Client: How can a binder grip a site that mixes a strand edge, oily side chains and many positive charges? The target is bacterial small ribosomal subunit protein uS10.

Target sequence: MAKQEKQPKSARQKIRIRLKGYDQRLLDRSTGDIVETAKRTGAAIAGPIPLPTSCEKFTVLRSPNIDRKSREQFEIRTHRRLIDILNPTSKTIDALKTLTLPAGVDIKIKA

Starting binder: HDEYPEVVLYYEGGDLYVDVEVDLSPVTLAAARQGDDEAVEMAKARIIRAIIPAMEIMFKAQEEQ

Predicted complex (target, then binder):
């Protein structure tokens, strides 16, 4: 039971990111680069963890006359992911800012 | 409205947590019009735009301790 008492926690910080959207491929692809970038800066990553998908169902009548057995049911599924970035640094911020910029532009001209 | 995703800051067990929720449903509609690769870049930008202010808030809170 090594030092489990309260230690200086200035380096223990967590950003918890809850993503939601209708397209799980988009969720997973967009987070891949972000996760790798954060890892390169020394931050630890937990996730992406799939959270329960919510499903909203609604019924639409197919004809002007109601047919008790002639219904269409539509679903809207909201997919969710949880990502924890542990102990991010200013280097993590800088790397993420670079990820959203066109290659070479910031280096060449903004100076 | 269009400012940025809701950010919640709290302490748990002496650690500082910053929760950010990012809704990518608007990007899904753009994907139908512009293609998947562009939608991925839009989604990344949307996520990063939420994360950077959250990190800055977290760092500022750390400095004030």
């Amino acid at each position: 039971m090594a030092k489990q008492e309260k230690q200086p926690k200035s380096a223990r910080q967590k950003i918890r990111i809850r993503l939601k959207g209708y397209d799980q491929r988009l969720l997973d692809r967009s987070t891949g680069d972000i996760v790798e970038t954060a890892k390169r800066t020394g931050a630890a990553i937990a996730g992406p963890i799939p959270l329960p998908t919510s499903c909203e169902k609604f019924t639409v009548l197919r004809s002007p006359n109601i047919d008790r057995k002639s219904r269409e049911q539509f679903e809207i599924r909201t997919h969710r992911r949880l990502i924890d970035i542990l102990n991010p640094t200013s280097k993590t911020i800088d790397a993420l800012k670079t990820l959203t910029l066109p290659a070479g532009v910031d280096i060449k001209i903004k100076a | 409205h269009d400012e940025y995703p809701e950010v919640v800051l709290y302490y748990e067990g002496g650690d500082l947590y910053v929760d950010v929720e990012v809704d990518l449903s608007p990007v899904t509609l753009a994907a139908a019009r512009q293609g998947d690769d562009e939608a991925v870049e839009m989604a990344k930008a949307r996520i990063i735009r939420a994360i950077i202010p959250a990190m800055e808030i977290m760092f500022k809170a750390q400095e004030e301790q």

Consultant: It must satisfy backbone hydrogen bonds and cover nonpolar surface without burying unpaired charges. The starting binder pairs its second strand with the target's strand and rests its second helix on the hydrophobic surface alongside. All structures and binding changes here are computed, not measured.

Client: The first trial is D23R/A39V/M55R. Binder D23 touches target K20, A39 grazes target L26, and M55 sits among target I15, P88, T92 and I93.

Consultant: Predicted binding is far weaker, and no reliable pose emerges. Burying arginine at 55 is a plausible cause, though the swaps are not separated.

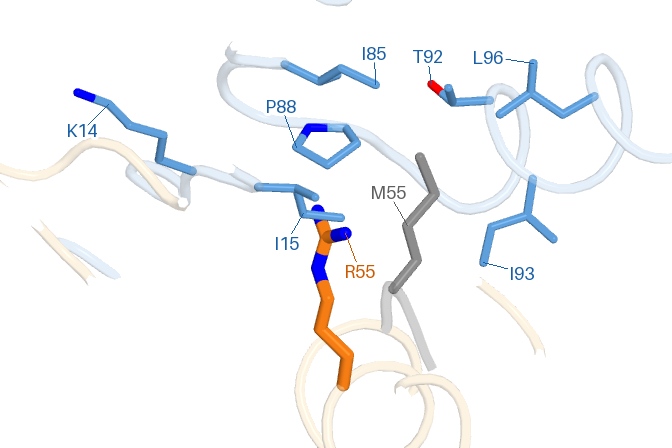
M55R, overlaid on the earlier pose near target I15, P88 and I93, with the old side chain gray, the new orange and target residues blue. Only one of the repeated predictions is pictured each time, with dashes for its possible hydrogen bonds; the text counts only contacts that most of the models share.

Client: And E21D/A54L/E56N? Strand residue E21 touches target R18 and K20; on the helix, A54 grazes target I15, and E56 target I93 and K97.

Consultant: This is expected to be a weaker binder. D21 forms a salt bridge with target R18 but leaves K20, L54 finds no lasting partner, and N56 only brushes target I93. No single swap can be blamed.

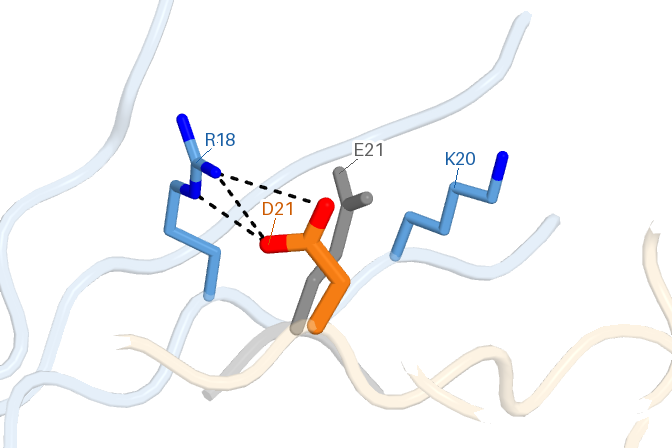
E21D beside target R18 and K20.

Client: What about S25K, where the first helix meets target Y22?

Consultant: Predicted binding is about the same. Lysine adds contact with target G21 but nears K20, so repulsion may offset the packing.

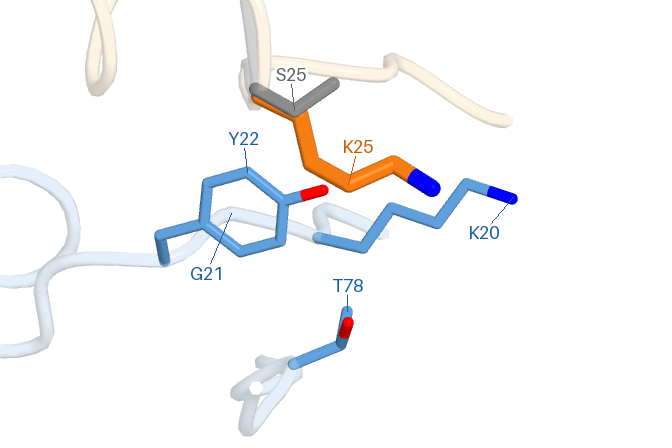
S25K beside target K20, G21 and Y22.

Client: L16V? That leucine's backbone pairs with target K14.

Consultant: Predicted binding is stronger, making this the running best. V16 pairs with both target R12 and K14, while binder V20 and I51 gain target I15. Valine's preference for strands may steady the pairing.

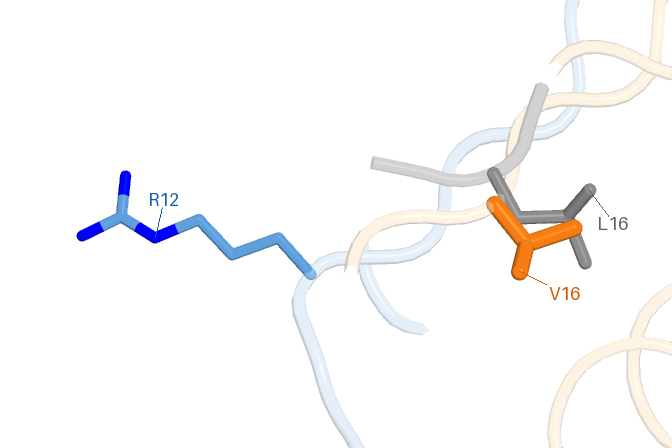
L16V beside target R12.

Client: On that background, K44D? This helix lysine touches target S30 and forms a salt bridge with target D33.

Consultant: Predicted binding hardly moves. Aspartate hydrogen-bonds to target S30, perhaps compensating for the like charge of D33.

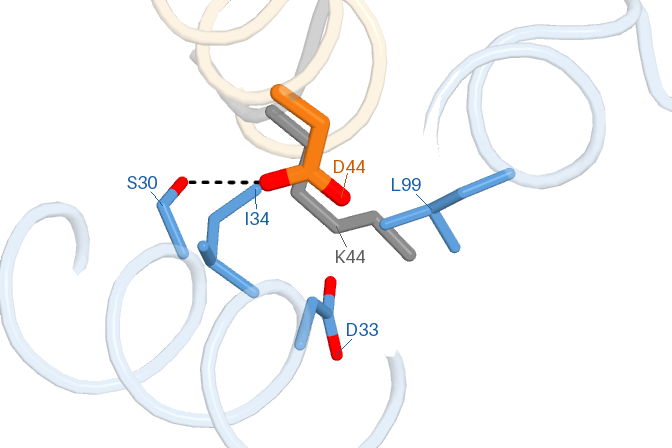
K44D beside target S30 and D33.

Client: A43L, next door? The alanine rests against target L26.

Consultant: It is about as likely to bind, by the model. Leucine still meets target L26, but binder A39 gains that contact as V27 loses it, suggesting a mere redistribution of packing.

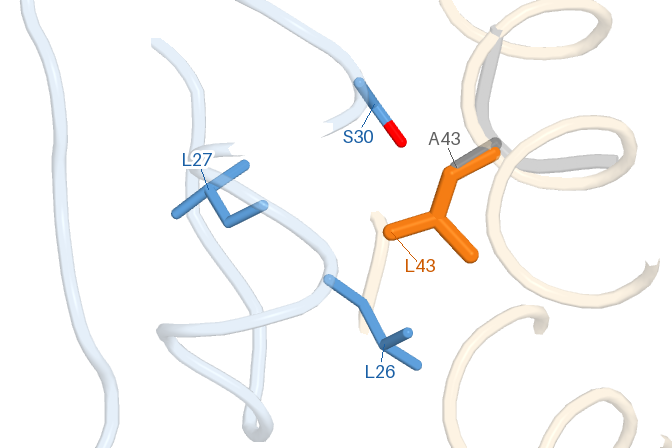
A43L near target L26, L27 and S30.

Client: And K44Q, again replacing the partner of target S30 and D33?

Consultant: Predicted binding is essentially unchanged. Glutamine touches target S30 and hydrogen-bonds to D33, so the salt bridge seems dispensable. Only L16V is carried forward so far.

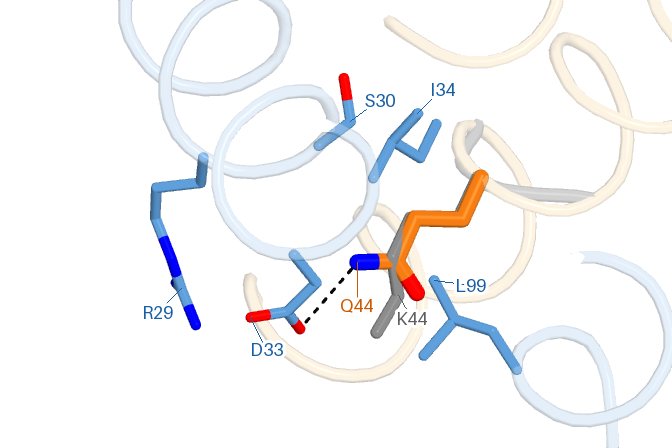
K44Q beside target S30 and D33.

Client: What of A54V alone? The alanine just brushes target I15.

Consultant: This is expected to be a far weaker binder. Valine makes no steady target contact, and binder V18 and V20 lose target I15. Since leucine here also accompanied a setback, extra bulk may disturb how helix and strand fit together.

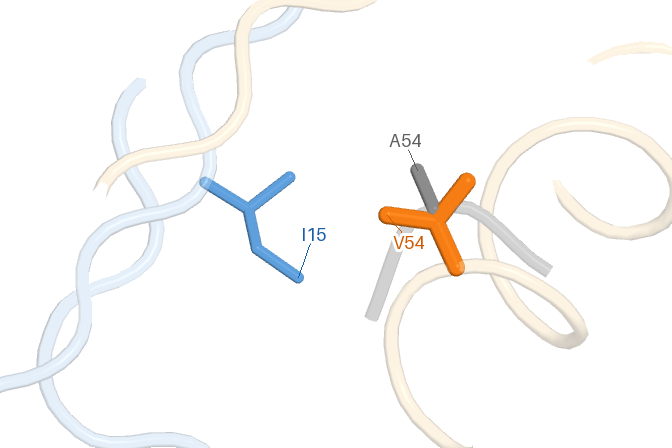
A54V near target I15.

Client: D15A/E64L/Q65K? Binder D15 lies against target R12 and hydrogen-bonds to its backbone; the two end residues have no lasting target contact.

Consultant: It is less likely to bind, by the model. A15 still touches target R12 and the tail stays free. The lost hydrogen bond may matter, but is not tested alone.

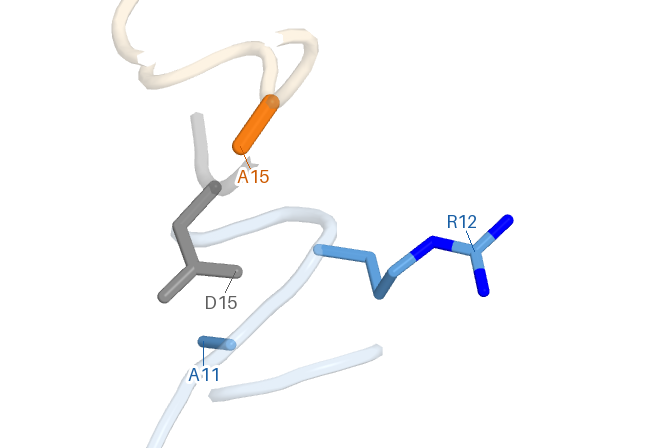
D15A beside target A11 and R12.

Client: V20M/S25N/D36E? Binder V20 pairs with the target strand and touches its I15 and I17, S25 meets target Y22, and D36 bridges to target R25.

Consultant: Predicted binding stays level. M20 keeps the pairing but loses target I15, N25 hydrogen-bonds to the backbone of target Y22, and E36 bridges to target R25 and R29. Gains and losses may cancel.

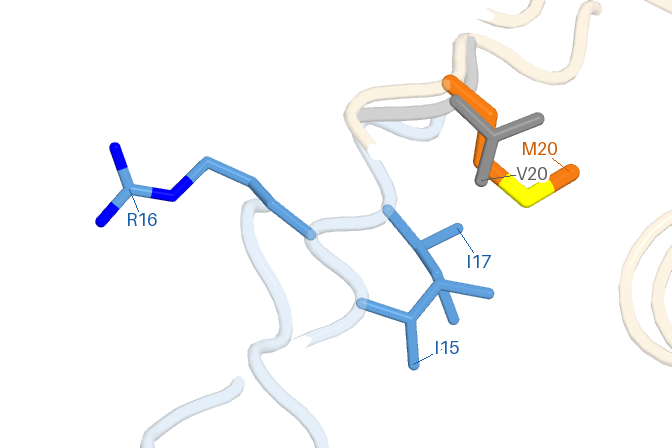
V20M beside target I15, R16 and I17.

Client: V18E/D19Q/T28L? Binder V18 pairs with the target strand and covers its I15, D19 bridges to target R18, and T28 touches target Y22.

Consultant: Predicted binding is far weaker. E18 keeps its backbone bonds but leaves target I15, Q19 loses the salt bridge, and L28 touches target Y22 and D23. Placing charge by an oily patch and removing an ion pair could both hurt.

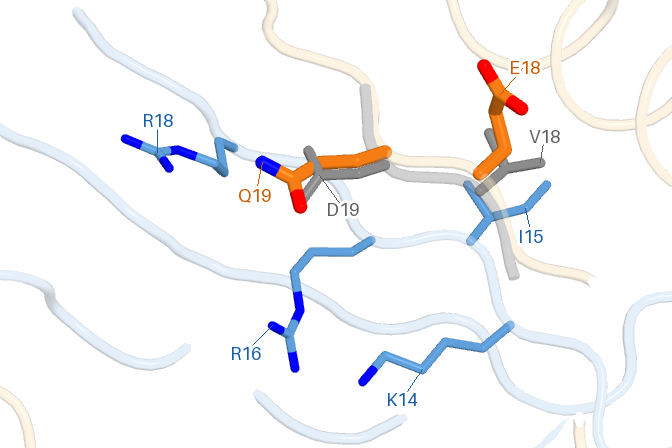
V18E/D19Q beside target K14, I15, R16 and R18.

Client: S25R, back at the serine against target Y22?

Consultant: This is more likely to bind, by the model, and becomes the running best. Arginine lies along target K20, G21 and Y22, and binder E21 gains a salt bridge to target K20. Lysine brought no gain, so the broad guanidinium group probably matters more than charge.

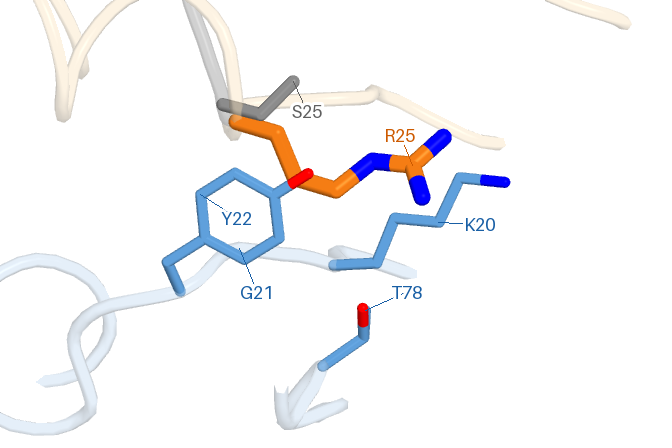
S25R beside target K20, G21 and Y22.

Client: V22T? This valine touches target L19 and pairs with the backbone of target R18 and K20.

Consultant: A far weaker binder is expected. T22 still touches target L19, but the pose shifts, and backbone bonds to target R12, K14 and R18 are lost. A hydroxyl seems ill suited to this nonpolar spot.

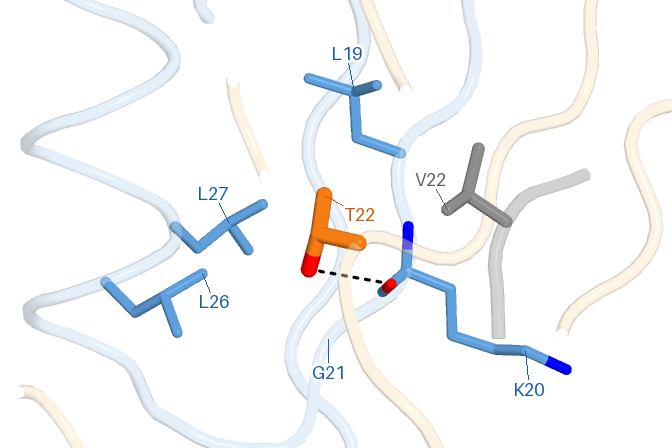
V22T near target L19, K20 and L27, with the old binder overlaid on the new pose.

Client: And V22I/D36E/Q62Y? Binder V22 covers target L19, D36 now only grazes target R29, and Q62 touches target Q13.

Consultant: Predicted binding is stronger, and all three join the running best. I22 keeps valine's contacts, E36 bridges to target R25 and R29, and Y62 adds packing and a hydrogen bond with target R12. Longer reach may help, but no swap earns sole credit, and D36E also appeared in a level trial.

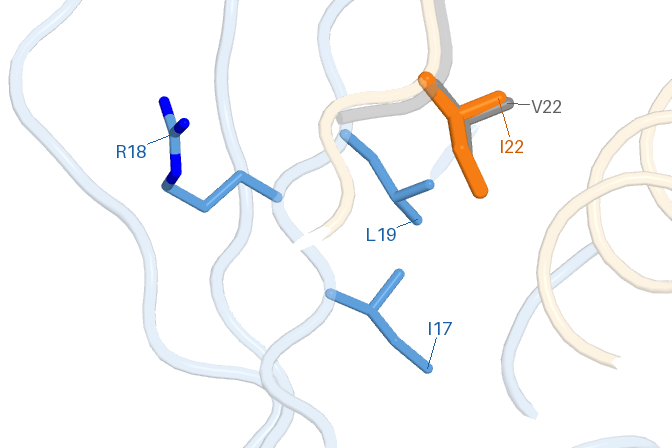
V22I beside target I17, R18 and L19.

Client: D15N/Y17Q/Y62L? Binder D15 now forms a salt bridge with target R12, Y17 lies on target K14, and Y62 holds target R12 and Q13.

Consultant: By the model, it is less likely to bind. N15 loses the salt bridge, Q17 keeps target K14, and L62 scarcely reaches the target. A looser hold on target R12 may explain it.

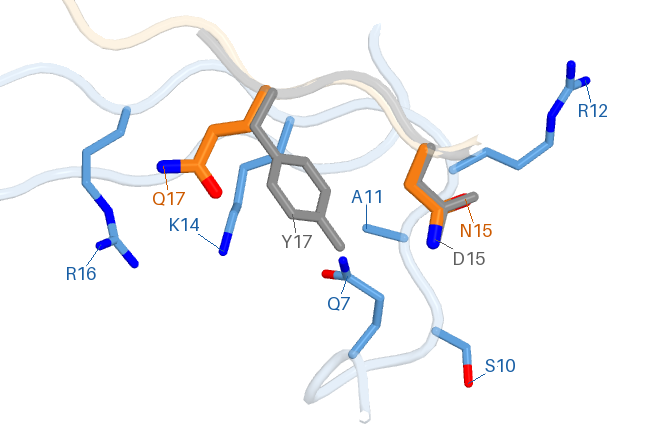
D15N/Y17Q near target R12, K14 and R16.

Client: What about D15N/Y17Q/P53E? The same partners of target R12 and K14 change, plus a helix proline with no lasting target contact.

Consultant: Predicted binding is again weaker. N15 trades the salt bridge for a hydrogen bond to the backbone of target R12, Q17 keeps target K14, and E53 finds no partner. The lost charge at 15 is a shared suspect.

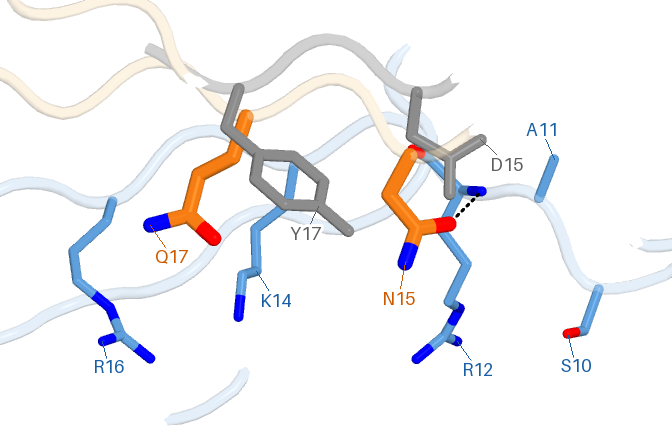
D15N/Y17Q near target A11, R12 and K14.

Client: And Y17Q alone, at the tyrosine on target K14?

Consultant: It is expected to bind about equally, so the running best stands. Glutamine keeps that contact. This points toward D15N in the previous two trials, although their other swaps could contribute.

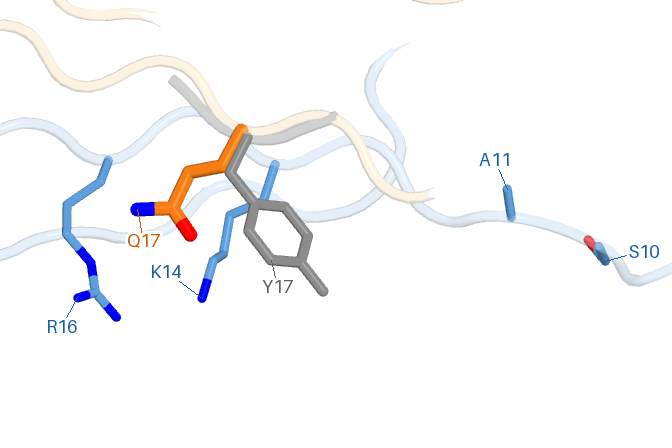
Y17Q near target K14 and R16.

Client: Which design is best overall?

Consultant: The one carrying L16V/V22I/S25R/D36E/Q62Y. Its predicted binding is far stronger than the start's, with a confidently modelled interface.

Final binder: HDEYPEVVLYYEGGDVYVDVEIDLRPVTLAAARQGEDEAVEMAKARIIRAIIPAMEIMFKAYEEQ

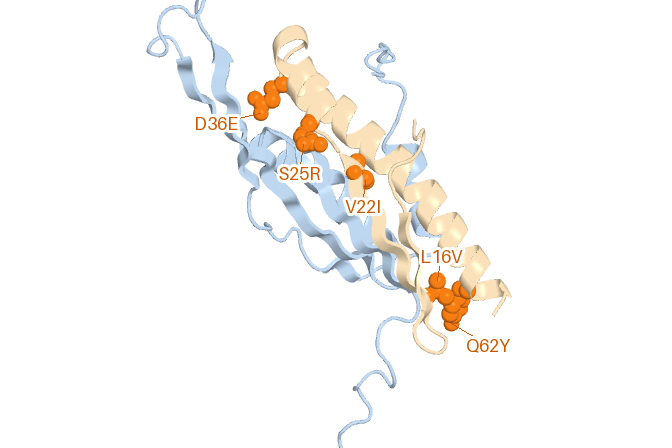
The final complex, with the target pale blue, the binder pale orange and side chains changed from the start as orange spheres.

Client: So what does this target want from a binder?

Consultant: The predictions favor a strand paired along target R12 to K20, with nonpolar, branched side chains at binder 16, 18, 20 and 22. Acids at binder 15, 19, 21, 36 and 37 meet the target's positive charges, while binder I47, I48, I51, I52, M55 and F59 cover its hydrophobic surface. Arginine suits binder 25, tyrosine may suit 62, and 17, 43 and 44 tolerate the swaps tried. The predictions disfavor a hydroxyl at binder 22 and bulk at 54, and, less certainly, charge at 18 or 55 and loss of the acid at 15.